# Designing a minibinder against Flavobacteriaceae DNA topoisomerase IV

The starting design is a 94-residue helical minibinder that lays its first helix against DNA topoisomerase IV from Flavobacteriaceae. The target sequence may represent a single domain. All structures and binding effects here are model predictions, so experiments could show something different.

Target: MKYLLRVFSFLLAIVSLTSCYEVTRNCTDFKTGTFEFEALVGTELTKTTFVRNDSIEIDYYKGVADTSTIRWINDCEYVVTKKNPKNQAERKSIHMKILSTDATSYMFEYKLVGESNKERGTAVKISDNTSR

Starting design: RRPRFPWERLNQRLKREILEALRRFLREEYRRSRNNPRRQEAMIELFRFAMREARDPEIDADELIRRILRRARRNPELRDLYPRVERILYDVLR

Computed backbone of the complex, before any changes:
Amino acid sequence: MKYLLRVFSFLLAIVSLTSCYEVTRNCTDFKTGTFEFEALVGTELTKTTFVRNDSIEIDYYKGVADTSTIRWINDCEYVVTKKNPKNQAERKSIHMKILSTDATSYMFEYKLVGESNKERGTAVKISDNTSR
Amino acid sequence: RRPRFPWERLNQRLKREILEALRRFLREEYRRSRNNPRRQEAMIELFRFAMREARDPEIDADELIRRILRRARRNPELRDLYPRVERILYDVLR
């Protein structure tokens, strides 16, 4: 009886862990706020900050702010369009999809509207502040 | 080489596609120019120029096209190709 209960408890723990990794459950917690995107480039960690409210996202990179409009399709998907595109590449909209969330971060997937090639990233919410 | 991703990734991909479109076009015109070695040399020089310009990370795809077209327009051996090169390269951006 002891070993059967241990095996059952272990199997339950494994199933619970797999369920937690792929569930997108709190996308609305990340609809607005101040966020950081982090990437490793070689051995250097680089951060980009962005602020999102209900209709606008402002990205800060190397001290330069760049504004995009946001249109939410559902709780977890939105379209980003630059307000002031500087070239033809920037005229294309981006489809953003939140794939999963945890307490302070979300994994997202993005692609250019009309294309199939997708990319992924992770953002961390650092505050609820949405001030412009 | 760091994103303002994803638009910057698209821009770099478009530059590669511009070079590929130009290469295909010039290879075809090169074959048609067998009796004009000055024109063939001009085509090689145009493509090498385009490759050099594309390596500059500060040049976006729109500027790359403009630089290629300016170079083609200024060369008498290539001037007649300008409308077709313009159409082919700008089609990449669509």

On binder helix 1, F5 and P6 rest against target Y110, and P6 also meets target I94. Binder W7 lies among target V80, K82, E90 and I94 and hydrogen-bonds to the backbone of target K92. Binder L10 and L14 cover target A89, while binder R9 and R13 form salt bridges with target E119 and E115, respectively. Outside this helix, binder D60 and D62 hold target N87 and Q88.

## 1. W7V

W7V is predicted to reduce affinity sharply compared with the starting design. Valine is too short to span the surface that tryptophan covers and has no ring NH to donate to the backbone of target K92. Either loss may explain why the mutant has no reliable placement.

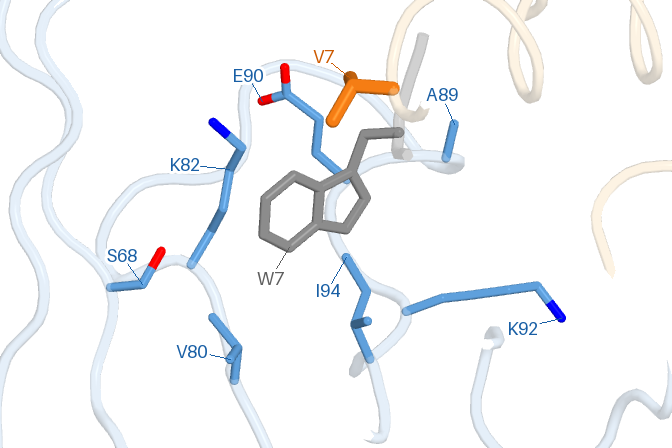
W7V is overlaid on the earlier pose near target K82, E90, K92 and I94, with the old side chain gray, the new one orange and target residues blue. Each close-up shows one of several predicted models, with close polar atoms joined by dashes; the text goes by what most predictions agree on, which may be fewer bonds.

## 2. N11F

The N11F mutant looks like a worse binder than the starting design in the predictions. Binder N11 only grazes target A89, and with phenylalanine there the docking becomes uncertain. A rigid ring may be hard to accommodate at this margin.

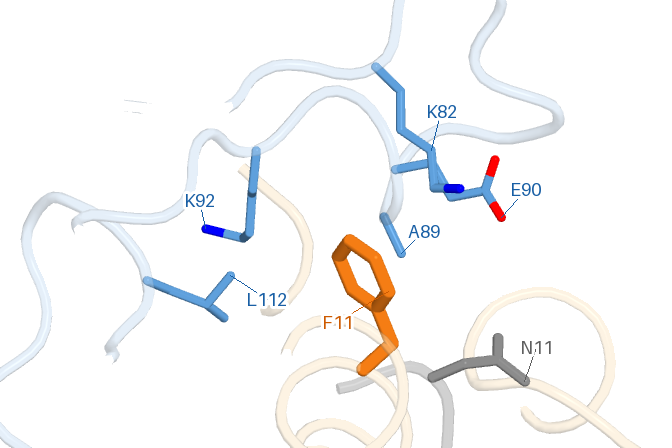
N11F is shown with target A89, E90, K92 and L112.

## 3. L14Y and D62T

The computed affinity of the L14Y/D62T mutant comes out far behind the starting design. Binder L14 normally leans on target A89, while binder D62, on helix 3, hydrogen-bonds to the backbone of target Q88. No convincing complex emerges, and either the bulkier tyrosine or the missing carboxylate could be responsible.

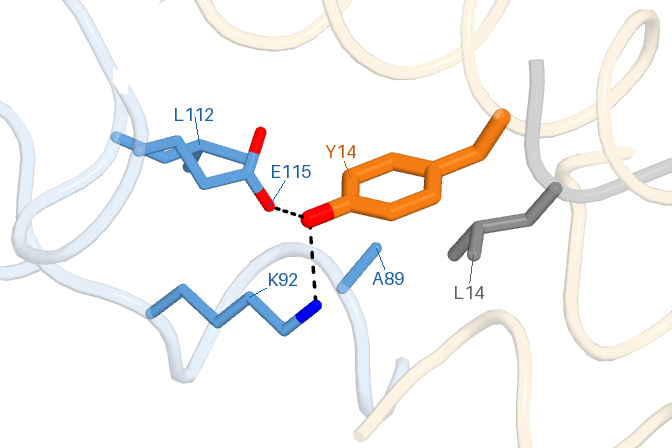
L14Y is shown with target A89, K92, L112 and E115.

## 4. I65V and L78V

In this binder, I65V with L78V boosts predicted binding, and the mutant becomes the current lead. Neither position 65, on helix 3, nor position 78, in a loop, touches the target steadily before or after. Binder R4 gains a salt bridge with target E57, so the smaller side chains may act indirectly, though the contacts do not show how.

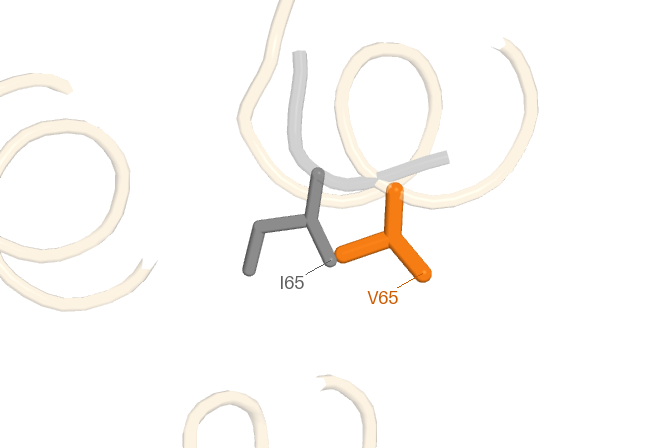
I65V is shown with no target residue near enough to draw.

## 5. N11H and V78I

With N11H and V78I, the binder is expected to hold the target much less strongly than the current lead. Histidine reaches target A89 and L112, while binder position 78 still makes no lasting contact. The binder shifts and gains contacts near its N-terminus, but its L10 leaves target A89 and K92, and its R4 loses target E57. As with N11F, a ring at position 11 may disturb the fit.

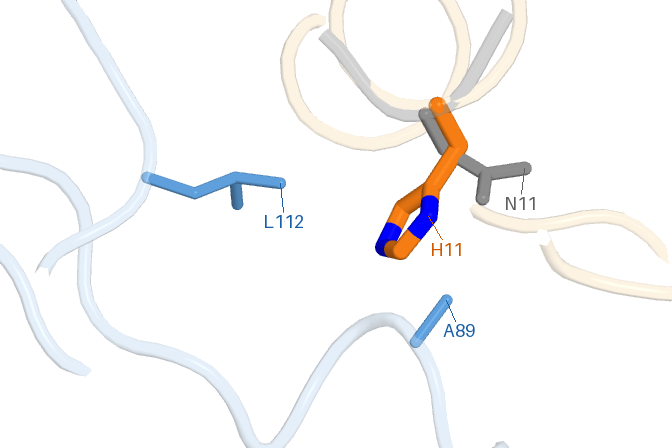
N11H is shown by target A89 and L112, with the old binder overlaid on the new pose.

## 6. R4S and D62Y

Taken together, R4S and D62Y appear to disfavor modelled binding. At binder position 4, salt bridges with target E57 and D59 give way to hydrogen bonds with target D66 and E90. Binder Y62 hydrogen-bonds to target E115, replacing aspartate's bond to the target Q88 backbone. The binder moves, and its R13 loses target E115. The new neutral bonds may not repay the lost charge pairs.

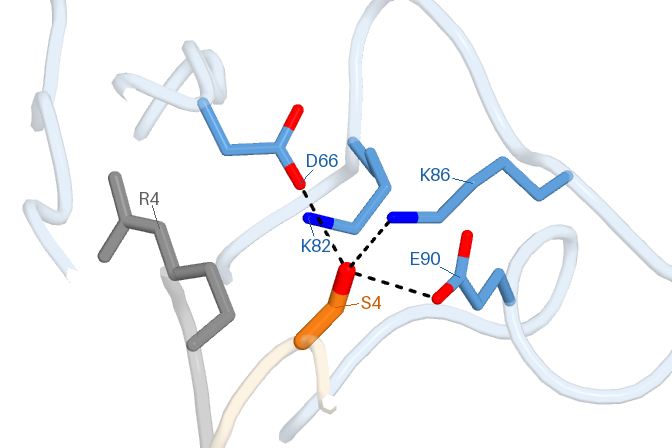
R4S is shown by target D66 and E90, with the old binder overlaid on the new pose.

## 7. R9E and R13E

R9E with R13E is predicted to roughly preserve affinity, and the current lead stays unchanged. The salt bridges to target E119 and E115 disappear, and neither new glutamate finds a steady partner. As the pose adjusts, binder D60 and D62 release target N87, but binder L14 reaches target N87 and Q88, and binder E58 pairs with target K62. These gains may offset the losses.

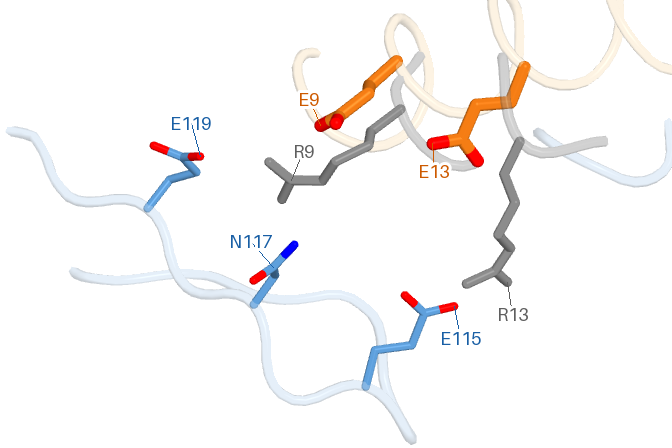
R9E and R13E are shown with target E115, N117 and E119.

## 8. P3L and D60N

The modelled P3L/D60N mutant looks like a worse binder than the current lead. Binder position 3 moves from target T48 and Y61 to V80 and M96. In the binder's loop, N60 stays against target N87 but lacks aspartate's hydrogen bond. The shifted binder also loses its R4 salt bridges with target E57 and D59, so lost polar contacts plausibly explain the decline.

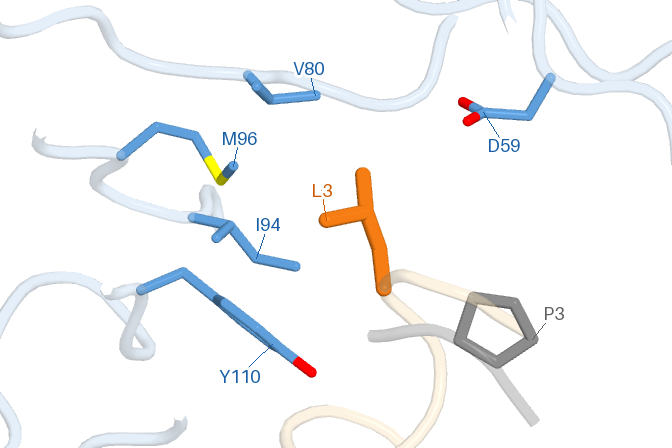
P3L is shown by target V80 and M96, with the old binder overlaid on the new pose.

## 9. P3S

The predicted affinity of the P3S mutant comes out about even with the current lead, which keeps its proline. Serine gives up target T48 and Y61 and merely brushes target F37, suggesting that those proline contacts contribute little in this pose.

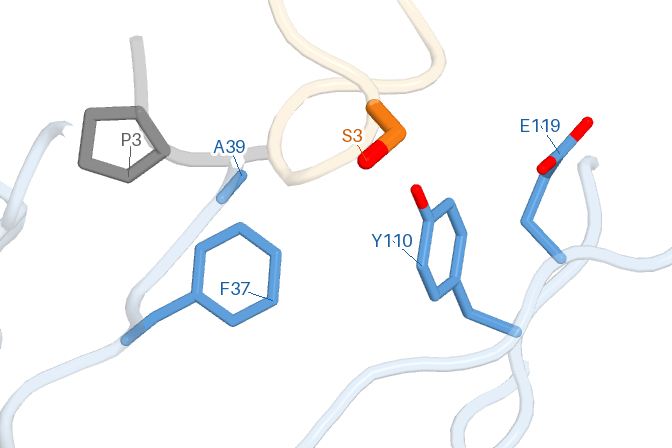
P3S is shown by target F37 and A39, with the old binder overlaid on the new pose.

## 10. L14A

In the current lead, L14A reduces computed binding. Leucine covers target A89, which alanine scarcely reaches. The binder resettles with new N-terminal contacts, but its R4 loses target E57 and D59, and its W7 loses target E90. Leucine's nonpolar reach probably helps keep helix 1 aligned.

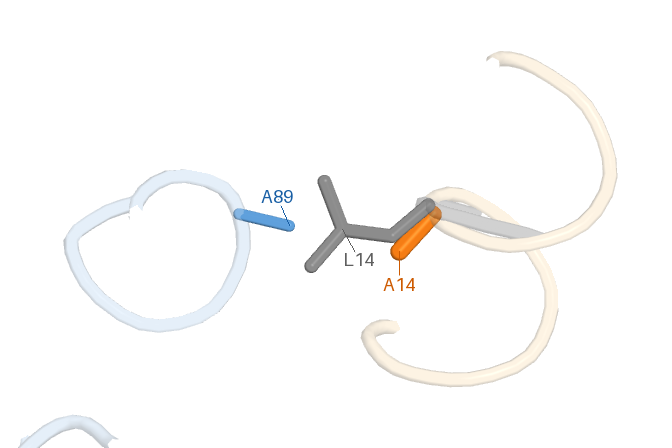
L14A is shown by target A89, with the old binder overlaid on the new pose.

## 11. P6L and W7L

Given P6L and W7L, the current lead is expected to bind far less strongly. Binder P6 sits against target I94, Y110 and L112, next to the tryptophan site, and the mutant cannot be placed with confidence. Like valine, leucine at position 7 lacks the broad ring and the hydrogen bond to target K92, though P6L may also contribute.

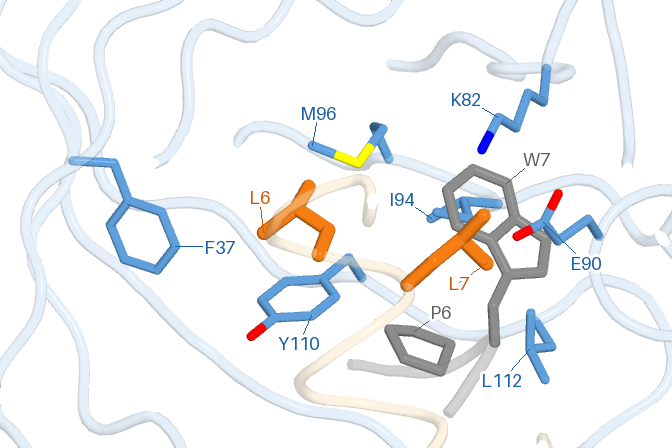
W7L and P6L are shown with target K82, E90, I94 and Y110.

## 12. P6V and V65A

As a pair, P6V and V65A appear to favor predicted binding, and both enter the current lead. Valine keeps proline's hydrophobic partners, target I94, Y110 and L112, while binder position 65 remains without steady contact. The pose shifts, bringing binder R2 onto target F37 and binder P3 onto target M96. Binder R4 trades its salt bridge with target D59 for one with D66. Better seating of the N-terminus may explain the gain, but neither change can be credited alone.

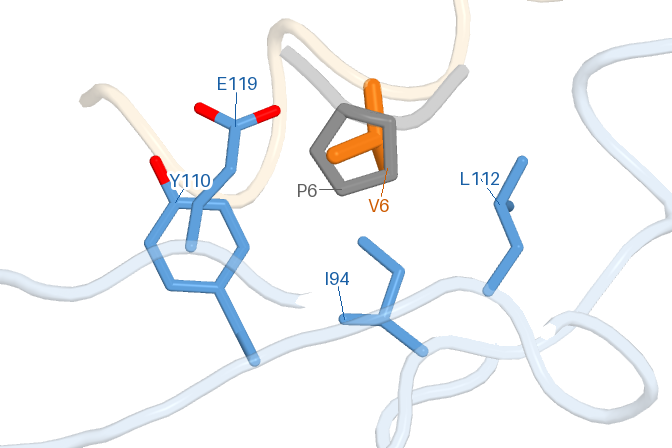
P6V is shown with target I94, Y110 and L112.

## 13. F5G

F5G is predicted to enhance affinity over the current lead and is carried forward. Glycine gives up phenylalanine's contact with target Y61, but binder R1 gains a main-chain hydrogen bond with target L40 and a salt bridge with target E119. Removing the ring, or loosening the backbone, may let the N-terminus settle against these target strands.

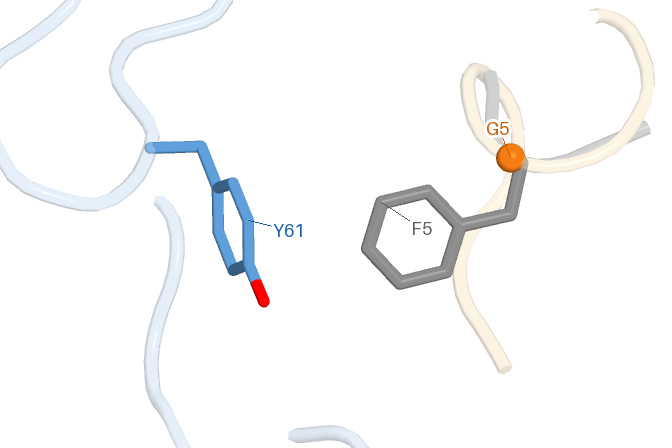
F5G is shown with target Y61.

## 14. R2V and D62A

The R2V/D62A mutant looks like a far worse binder than the current lead in the predictions. Binder R2 lies along target F37 and Y61 and pairs with target D59, while binder D62 bonds to the target Q88 backbone. Short nonpolar replacements can make neither polar interaction, which may be why no dependable pose is found.

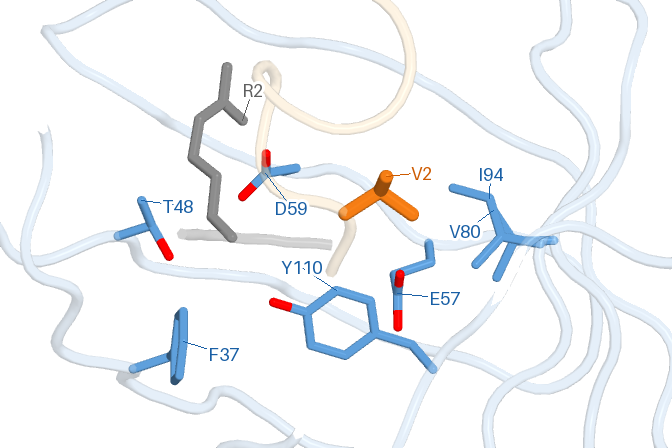
R2V is overlaid on the earlier pose near target F37, E57 and D59.

## 15. P3A and R9P

The computed affinity of the P3A/R9P mutant falls far behind the current lead. Binder P3 now nestles among target F37, M96, F108 and Y110, whereas alanine meets target Y61. Binder P9 touches target Y110 in place of arginine's salt bridge with target E119. The binder shifts, and its R1 loses target L40 and E119. Since R9E was tolerated alongside R13E, helix distortion by proline or loss of the P3 contacts seems a likelier cause than lost charge.

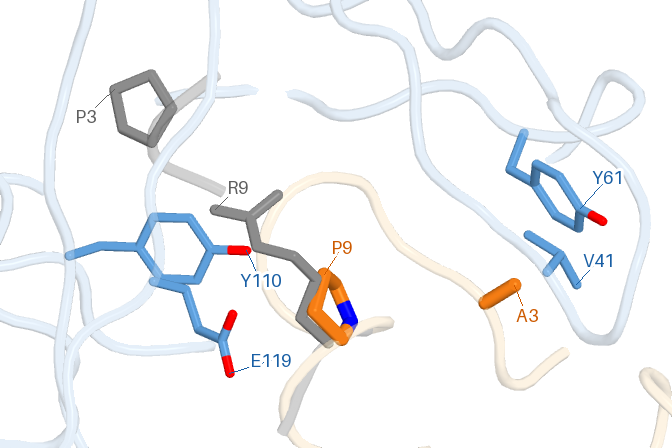
P3A and R9P are shown by target Y61, Y110 and E119, with the old binder overlaid on the new pose.

## 16. R2Y and R4Y

In the current lead, R2Y with R4Y greatly reduces predicted binding. The arginines engage the target's acidic E57, D59 and D66. In the rearranged complex, binder Y2 moves to target E90, while binder Y4 hydrogen-bonds to target E57 and covers target F37, I94, M96 and Y110. Binder P3 loses target M96, and binder R1 loses target L40 and E119. Aromatic contact seems a poor substitute for charge pairing here.

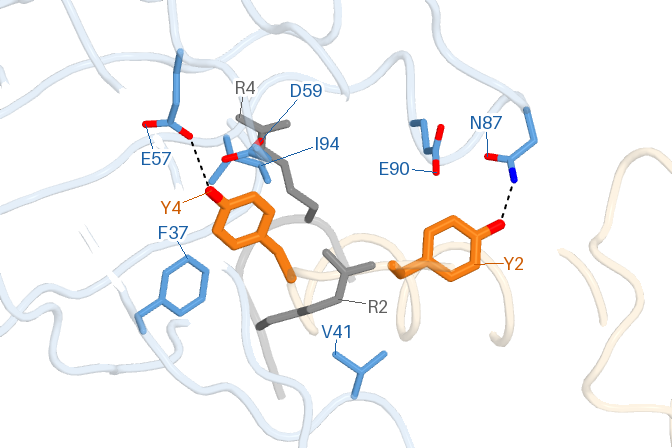
R4Y and R2Y are shown with target F37, E57, D59 and E90.

## 17. V6W and W7N

With V6W and W7N, the binder is expected to hold the target far less strongly than the current lead, and its placement is uncertain. Tryptophan may be too large for valine's site on target I94, Y110 and L112, while asparagine is unlikely to span target K82, E90 and I94. A tryptophan next door apparently cannot stand in for binder W7.

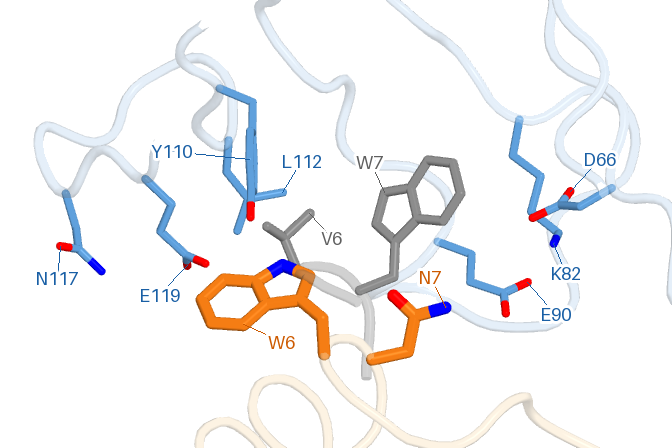
W7N and V6W are overlaid on the earlier pose near target K82, E90, Y110 and L112.

## The final design

The best design is mutant 13, which differs from the start by F5G, P6V, I65A and L78V. It is predicted to bind far better than the starting design, with a confidently modelled interface.

Final design: RRPRGVWERLNQRLKREILEALRRFLREEYRRSRNNPRRQEAMIELFRFAMREARDPEIDADELARRILRRARRNPEVRDLYPRVERILYDVLR

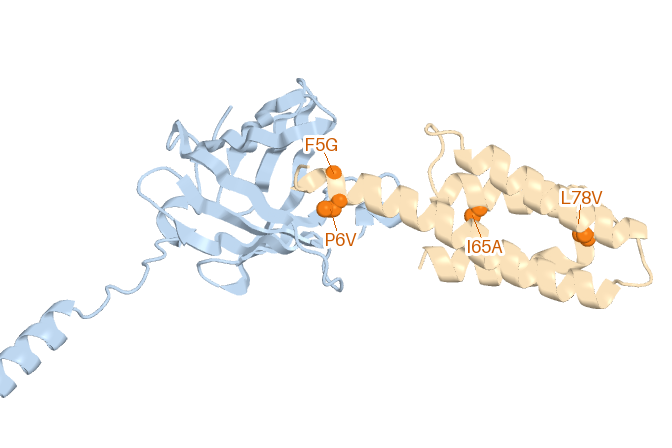
The final complex shows the target in pale blue and the binder in pale orange, with side chains that differ from the start as orange spheres.

## What this target wants

The predictions favor tryptophan at binder position 7, covering target K82, E90 and I94 and bonding to the target K92 backbone. Around it, they favor modest nonpolar side chains: binder P3 and V6 on the target's hydrophobic strands, and binder L10 and L14 over target A89.

They also favor arginines at binder positions 2 and 4, facing target E57, D59 and D66, and aspartates at binder positions 60 and 62, beside target N87 and Q88, although this evidence comes from paired changes. In the binder, glycine suits position 5, smaller side chains at 65 and 78 accompany gains, and the salt bridges of R9 and R13 look replaceable.

The predictions argue against replacing binder W7, shortening L14 to alanine or placing a ring at position 11, and probably against proline at position 9, within helix 1.